# An antibody Fv against a YugN-like protein: what each mutation did at the interface

The target is a YugN-like family protein from Thermobacillus, whose residues carry no prefix below: MIIEQSGLNGMTSDLAHLDESAEKLGFVRWQWEYNRATYDLKLEDRSNGDEYFLRISTRAVEGKLESPDAILSIESVYIGKATFPHGLDYESPIPEPILNTAKQRLNELKTLLS

The starting antibody Fv is numbered sequentially along each chain, with H: marking heavy-chain and L: light-chain residues: VH: EVQLVESGGGLVQPGGSLRLSCAASGFTLSGHFIHWVRQAPGKGLEWVAEFMHIYKHKYYADSVKGRFTISADTSKNTAYLQMNSLRAEDTAVYYCARGMPPSDPDEWYLGLEYWGQGTLVTVSS VL: DIQMTQSPSSLSASVGDRVTITCRASQSISNYLAWYQQKPGKAPKLLIYSADTLQSGVPSRFSGSRSGTDFTLTISSLQPEDFATYYCQQYDEYPFTFGQGTKVEIK

Folding the sequences together gives this model.
């Protein structure tokens, strides 16, 4: 599920500030290329133990992710059900309590980056 | 250079315990899928467990579930396999391995691209 | 558990031969299949992932293919360094089961 109205898309930040702000809210950075990273927040549905990842996709638009001064742009925000061993499932519905928590964390992050 | 080095193998009696270490260098262990795979002497490969620290994800083969526990010390960039209630059939060379990160960020990994050289565990009276 | 039936269990071949090793999955595993090479006293080495994608640094004489639940590793012209044991592994479902291995020996 893409969260199109997050208010984060197109925002920029240096790596150090984005890392600090995201970590404060429980996100962890996953990097699979030196110019791309996601900030992931795991959310658990306490009613059945299902897990969801709120994922903020970023790209370095200046510098490299090796440098704290690199400038990252937020490209998309999405949430999916974690499936192991494969990855995120975007077809499964997102429980309303999980989605509400995700939106709250996105609003808090937007405030920290503003 | 990516490297994985296992240690802590040895001789232990049935019912005993042993802790294996998987020391990583050249990458940050906590952000990758780490697997344990074992091979009994003269036999094939057997997958034992999967671990991803930052996702708090652990999954174990049924043959070891409840007896083996994966953990990590991120300050030492090291994963551990705590093996309790050991049995003769646990005798094997134990490898740790790193899953290959995919180009698609929505997938977790694509096969086991880096392996340590293994550590021998012998469970014998 | 998904069973991976690998055949043959062993084969003898000469340098320059074309070698074919097969794995059959007990159910559909899509393309979640890897091939490994293991030499005596060494850790396994990844050759092929996603059924047919060659790992970086692996010689182009190695190739993989899929037909339904049947997977094939082919070595187009066997070299002296290719005498080893080969394993397939599925990673579609836990536990990530291996085939029993194929030992490729000098004829």

Structures and effects alike were computed, not measured: each effect comes from comparing the interface scores that a structure prediction model gave the two designs.

## CDR-H2 and CDR-L3 on the starting antibody

The first mutant carried H:Tyr55→Pro in CDR-H2, and it was predicted to bind worse than the reference, here the starting antibody. H:Tyr55 had hydrogen-bonded to Asp40 and target Arg55, packed against Phe53, and made a hydrogen bond to Lys42 through its own backbone. The mutant's placement on the target was too uncertain to compare contacts. Proline has neither an aromatic ring nor a hydroxyl, which probably counted against it. The reference stayed unchanged.

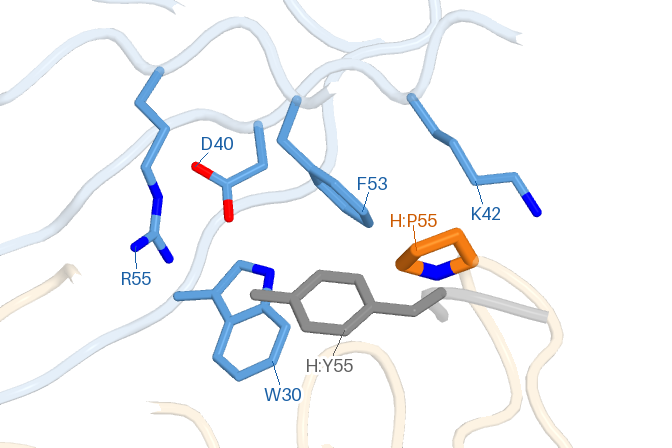
H:Tyr55→Pro near Trp30, Asp40, Lys42, Phe53 and Arg55, with the old side chain in gray, the new one in orange and the target's residues in blue. Throughout, dashed lines are the polar contacts of just the one model drawn; the description keeps to bonds found in a majority of the models.

The next mutant paired H:Met52→Leu in CDR-H2 with L:Asp92→Pro in CDR-L3. Predicted binding was weaker, and the reference was kept. H:Met52 had no steady partner on the target, whereas L:Asp92 hydrogen-bonded to His86 through both backbone and side chain. Proline lacks a polar side chain, a plausible handicap beside His86. Still, the two mutations came together and the model gave no dependable pose, so neither can be blamed.

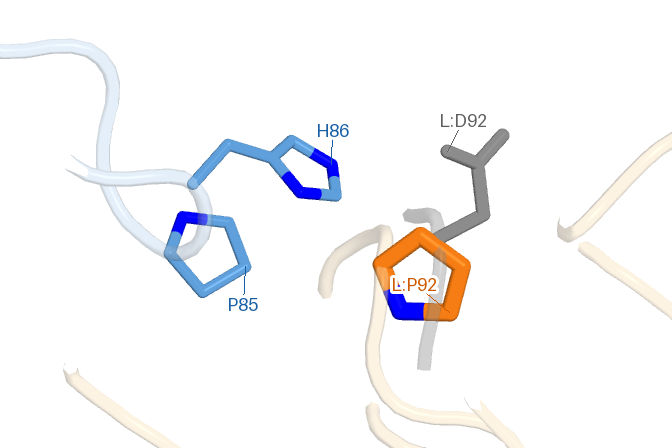
L:Asp92→Pro, with Pro85 and His86 of the target.

H:His57→Gln and L:Tyr94→Leu were then tried together on the same reference, and the pair was predicted to weaken binding. Both original residues lay against Phe84, with L:Tyr94 also covering Pro85. Each mutation swapped an aromatic side chain for a non-aromatic one, which may suit this ring-and-proline surface less well. With the new pose unreliable and the mutations unseparated, that remains tentative. Neither was carried forward.

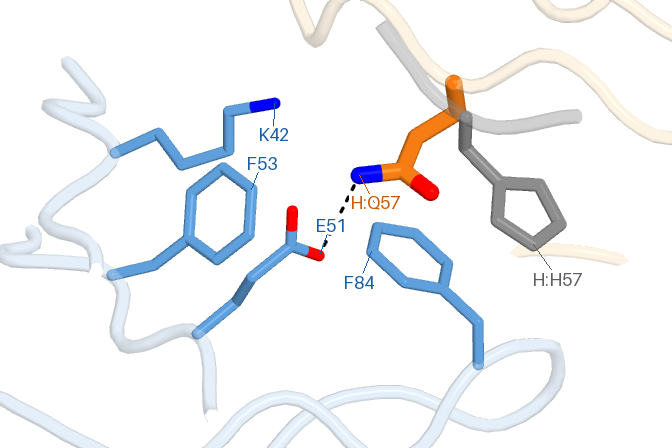
H:His57→Gln, with Lys42, Glu51, Phe53 and Phe84 of the target.

## CDR-H1 and CDR-H2 around Val28 and Trp30

Another double mutant joined H:Gly31→Asn in CDR-H1 to H:Ile54→Gly in CDR-H2. It was predicted to bind far better and became the new reference, with both mutations carried forward. H:Asn31 made only slight contact with Val28, Arg29 and Trp30, while H:Gly54 gave up most of the packing that H:Ile54 had on Val28. The gains lay mainly in neighbors: H:Phe33 and H:Pro102 now packed on Trp30, and H:Tyr55 on Val28. There were losses too, including the hydrogen bond from H:Tyr55 to target Arg55. A smaller residue at H:54 may have let the neighbors settle closer, but the share owed to each mutation is unknown.

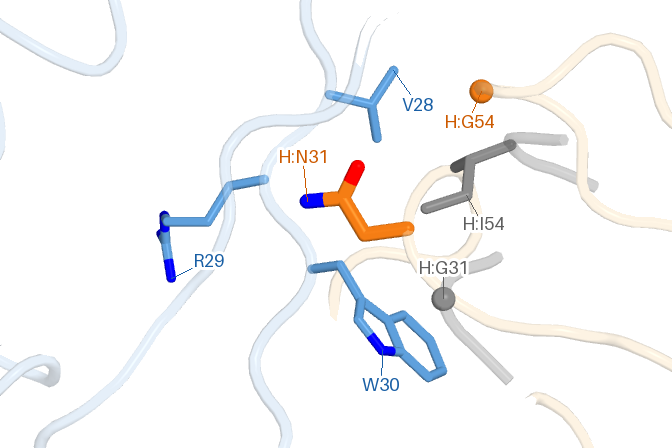
H:Gly31→Asn and H:Ile54→Gly, with Val28, Arg29 and Trp30 of the target.

On this new reference, H:Tyr55→Thr was predicted to bind far more weakly. H:Tyr55 now packed on Val28, Asp40 and Phe53, hydrogen-bonded to Asp40, and still used its backbone to reach Lys42. H:Thr55 kept only the packing on Phe53. The backbone hydrogen bond to Lys42 passed to H:Gly54, and H:Pro102 came off Trp30. Threonine has a hydroxyl but is much smaller than tyrosine and has no ring, which probably explains much of the loss. The reference stood.

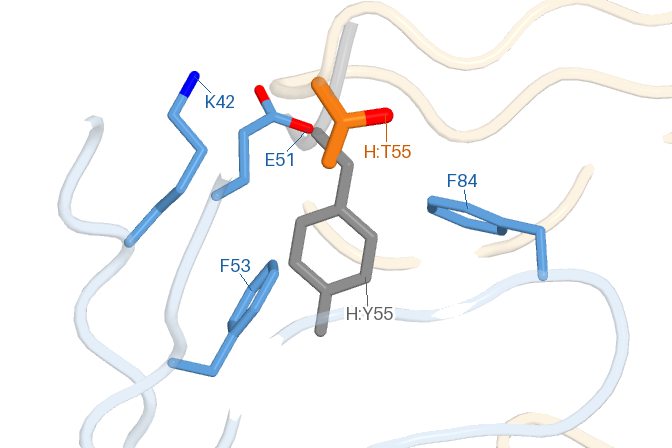
H:Tyr55→Thr, with the old binder laid onto the new pose, beside Lys42, Glu51, Phe53 and Phe84 of the target.

H:Tyr55→Ile, tested alone at the same position, also gave far weaker predicted binding. Isoleucine preserved the backbone hydrogen bond to Lys42 and the packing on Phe53, and it added contact with Phe84. It lost Val28 and Asp40, however, and H:Pro102 again left Trp30. A greasy side chain cannot hydrogen-bond to Asp40, a likely part of the cost. H:Tyr55 was retained.

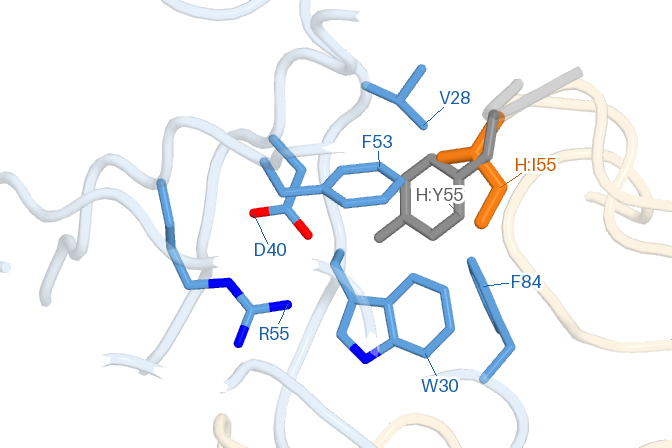
H:Tyr55→Ile, with Val28, Trp30, Asp40, Phe53, Arg55 and Phe84 of the target.

## H:Phe33 and its neighbors in CDR-H3

One mutant combined H:Phe33→Leu in CDR-H1 with H:Glu107→Asp in CDR-H3, and it was predicted to bind worse. H:Phe33 had packed on Trp30 and Phe84; H:Leu33 held no steady contact with the target. H:Asp107, by contrast, gained a hydrogen bond to His86 and packed on it, where H:Glu107 had made only passing contact. The loss of an aromatic ring between two target aromatics is the likelier problem, although the pair was not separated. Neither mutation was kept.

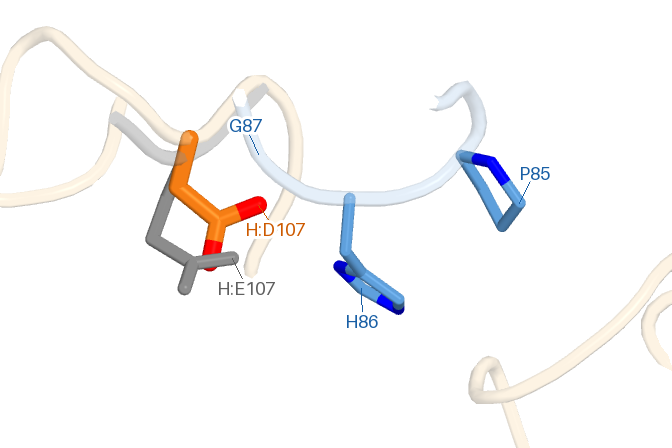
H:Glu107→Asp, with Pro85, His86 and Gly87 of the target.

H:Phe33→Leu came up again, now with H:Asp104→Glu, and the predicted loss of binding was large. H:Leu33 merely grazed Trp30 and no longer reached Phe84. H:Asp104 had only touched Trp32 lightly, and H:Glu104 had no steady contact at all. Elsewhere, H:Asp106 lost its hydrogen bond to Tyr90 and H:Trp108 its packing on target Arg55. Leucine's lack of an aromatic ring may again have mattered, but the companion mutation leaves room for doubt. The reference did not change.

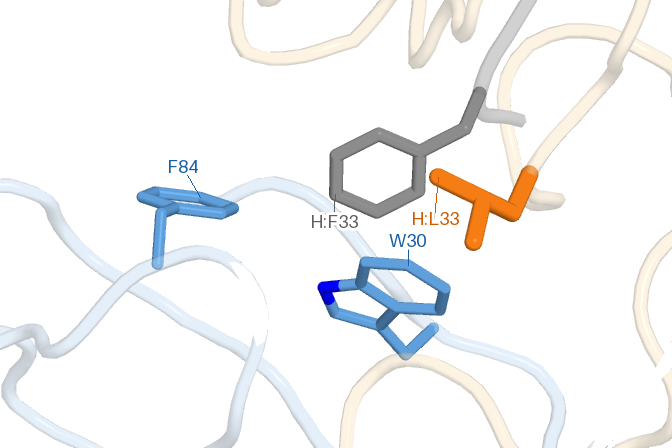
H:Phe33→Leu, with Trp30 and Phe84 of the target.

## CDR-L3 at His86 and the CDR-H3 anchor

L:Asp92→Tyr, a single mutation in CDR-L3, was predicted to bind about as well as the reference, so it was not adopted. L:Asp92 had made a backbone hydrogen bond to His86. L:Tyr92 lost it and touched Pro85 and His86 only lightly, while H:Trp108 gave up its packing on Gly87. The computed contacts shrank without a matching penalty, which suggests that neither the charge nor that hydrogen bond is essential here.

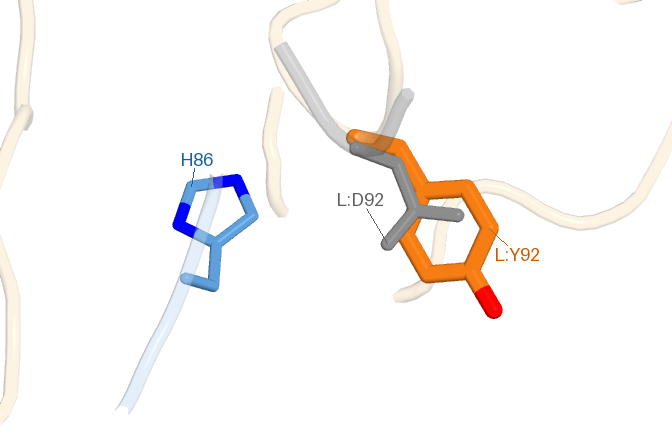
L:Asp92→Tyr, with His86 of the target.

H:Pro105→Ala in CDR-H3 was predicted to weaken binding. H:Pro105 had packed on Trp32 while its backbone hydrogen-bonded to target Arg55. Alanine retained the backbone bond but not the packing. H:Pro101 moved onto Trp32, and H:Asn31 formed a hydrogen bond to the backbone of Arg29, yet these gains did not make up the difference. Alanine's smaller nonpolar surface probably covers Trp32 less well. The proline remained.

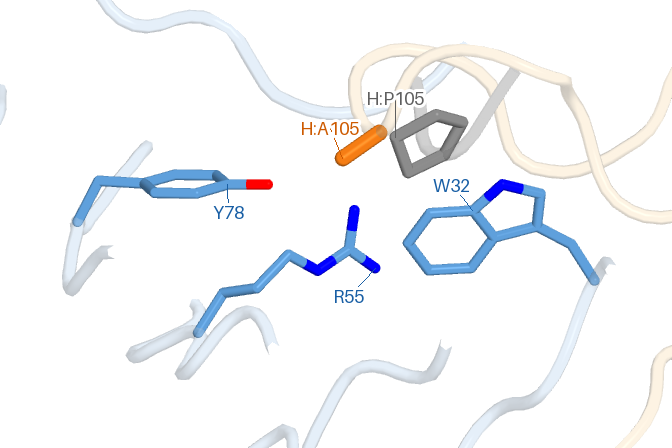
H:Pro105→Ala, with Trp32, Arg55 and Tyr78 of the target.

H:Asp106→Glu in CDR-H3 and L:Tyr91→Leu in CDR-L3 were tested as a pair, and the mutant was predicted to bind more weakly. H:Glu106 reproduced the aspartate's backbone hydrogen bond to Gly87 and its hydrogen bond to and packing on Tyr90. L:Leu91 even gained a backbone hydrogen bond to His86, where L:Tyr91 had made only light contact. The listed contacts therefore do not explain the drop, nor can it be assigned to either mutation. Both were dropped.

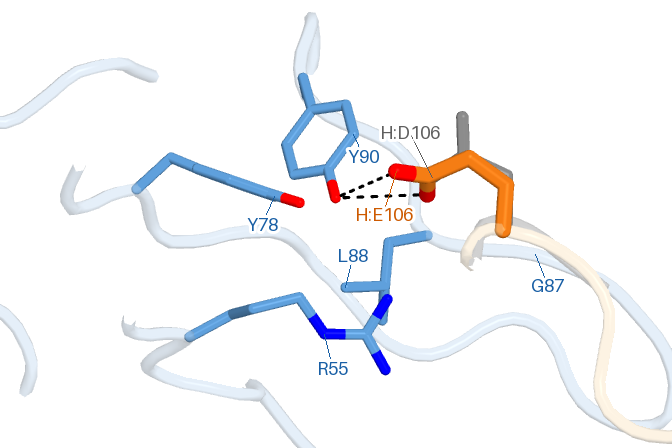
H:Asp106→Glu, with Arg55, Tyr78, Gly87, Leu88 and Tyr90 of the target.

## CDR-H1 and CDR-H2 revisited

H:Phe33→Tyr and H:Gly54→Arg entered together, and predicted binding was far weaker. H:Tyr33 kept the packing on Trp30 and Phe84. H:Arg54 packed on Val28, which H:Gly54 had hardly met, and H:Tyr55 gained a hydrogen bond to Trp30 but lost its packing on Asp40. Contacts alone would not have foretold so large a loss. A bulky, charged arginine against nonpolar Val28 is one possible cause, though the tyrosine was never tested alone. The reference held.

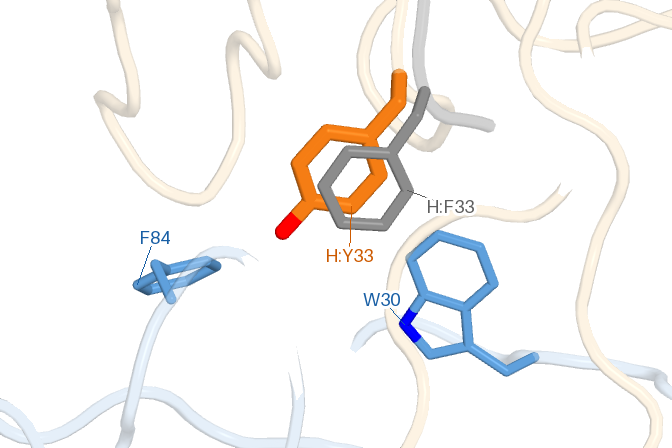
H:Phe33→Tyr, with Trp30 and Phe84 of the target.

H:Tyr55→Val was predicted to bind far worse. Valine kept the backbone hydrogen bond to Lys42 and the packing on Phe53, but lost Val28 and both the packing and hydrogen bond to Asp40. H:Pro102 also left Trp30, and H:Trp108 left target Arg55. Small and nonpolar, valine probably cannot replace tyrosine's combination of ring and hydroxyl. H:Tyr55 stayed.

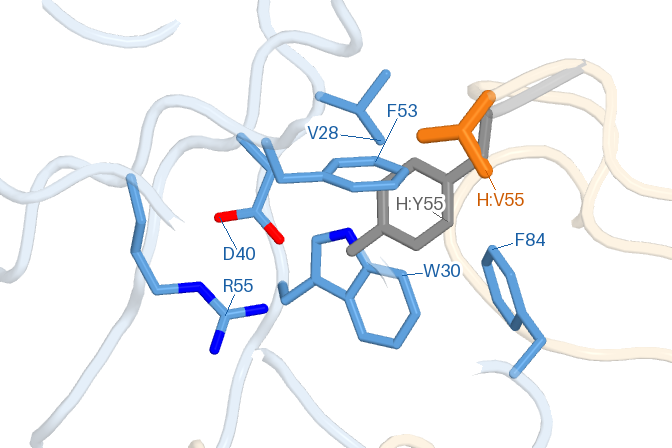
H:Tyr55→Val, with Val28, Trp30, Asp40, Phe53, Arg55 and Phe84 of the target.

## CDR-L3 and the heart of CDR-H3

L:Asp92→Asn was predicted to bind better, and it joined H:Asn31 and H:Gly54 in the reference. The contacts do not show why: L:Asn92 lost the backbone hydrogen bond to His86, touched Pro85 and His86 lightly, and left H:Trp108 without its packing on Gly87, just as L:Tyr92 had. Asparagine is close to aspartate in size and polar without being charged, which may suit this spot. Losing the charge cannot be the whole answer, since uncharged tyrosine brought no gain.

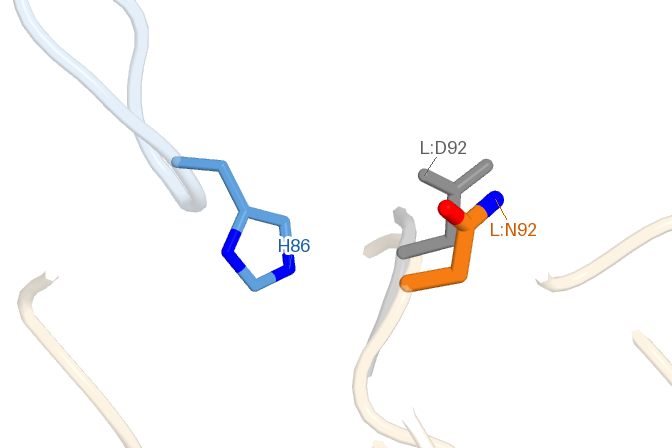
L:Asp92→Asn, with His86 of the target.

L:Phe96→Ile, also in CDR-L3, was predicted to weaken binding greatly. L:Phe96 had packed on Pro85, which isoleucine scarcely met. The disturbance extended to CDR-H3, where H:Asp106 lost its salt bridge with target Arg55 and H:Glu107 its hydrogen bond to His86. The missing aromatic surface against Pro85 is a reasonable suspect. The phenylalanine was kept.

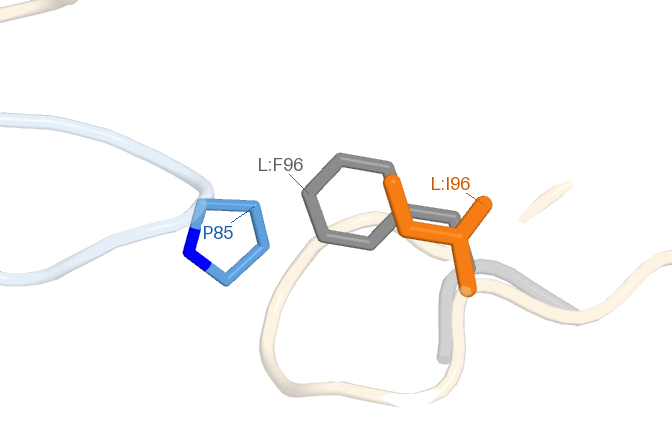
L:Phe96→Ile, with the old binder laid onto the new pose, beside Pro85 of the target.

H:Pro102→Val and H:Asp106→Ala, both in CDR-H3, were made together and predicted to bind far more weakly. H:Val102 lost the packing on Trp30 and only skimmed Trp32. H:Ala106 kept the backbone hydrogen bond to Gly87 but lost the salt bridge with target Arg55 and the contacts with Tyr90. Alanine has no charge to offer the arginine, probably a serious loss, though the share due to H:Val102 is unknown. Neither mutation was accepted.

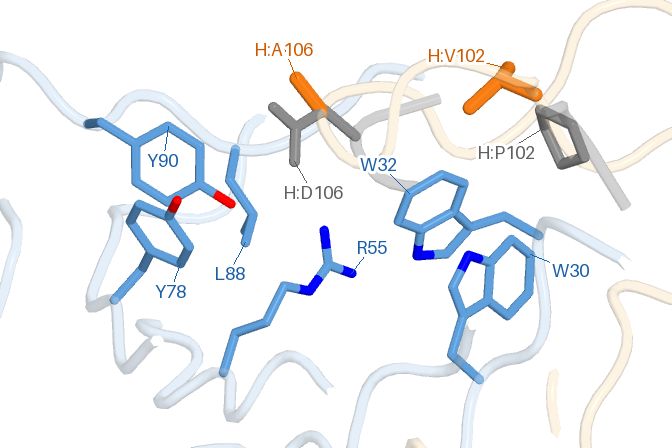
H:Asp106→Ala and H:Pro102→Val, with Trp30, Trp32, Arg55, Tyr78, Leu88 and Tyr90 of the target.

## The selected design

The overall best was the mutant carrying H:Gly31→Asn, H:Ile54→Gly and L:Asp92→Asn, predicted to bind far better than the starting antibody: VH: EVQLVESGGGLVQPGGSLRLSCAASGFTLSNHFIHWVRQAPGKGLEWVAEFMHGYKHKYYADSVKGRFTISADTSKNTAYLQMNSLRAEDTAVYYCARGMPPSDPDEWYLGLEYWGQGTLVTVSS VL: DIQMTQSPSSLSASVGDRVTITCRASQSISNYLAWYQQKPGKAPKLLIYSADTLQSGVPSRFSGSRSGTDFTLTISSLQPEDFATYYCQQYNEYPFTFGQGTKVEIK

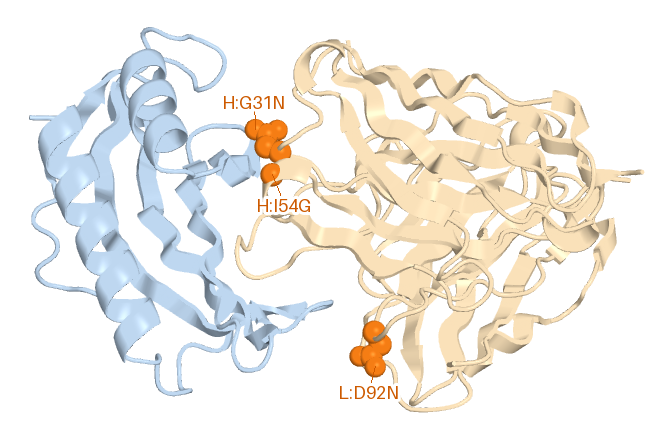
The whole final complex, with the target in pale blue, the binder in pale orange and the side chains that differ from the start as orange spheres.

## What this target wants from a binder

The predictions favor a tyrosine at H:55 most clearly. Proline, threonine, isoleucine and valine each did worse there alone, so the position appears to need both an aromatic ring and a polar group, near Phe53 and Asp40. L:96 calls for an aromatic residue against Pro85, and H:105 for proline against Trp32; each rests on one single mutation.

Other lessons are less certain because mutations came in pairs. An aromatic residue at H:33 seems to suit Trp30 and Phe84, since leucine lost ground twice. At H:106, an acidic residue matches target Arg55, with aspartate the safer choice over glutamate. Keeping H:His57, L:Tyr94 and H:Pro102 is also prudent.

Around Val28, the predictions favor asparagine at H:31 with glycine at H:54, and they advise caution about a large, charged side chain at H:54. At L:92, a small, polar, uncharged asparagine is favored, tyrosine is tolerated, and proline is doubtful. Above all, avoid trading the aromatic residues at H:55 and L:96 for aliphatic ones.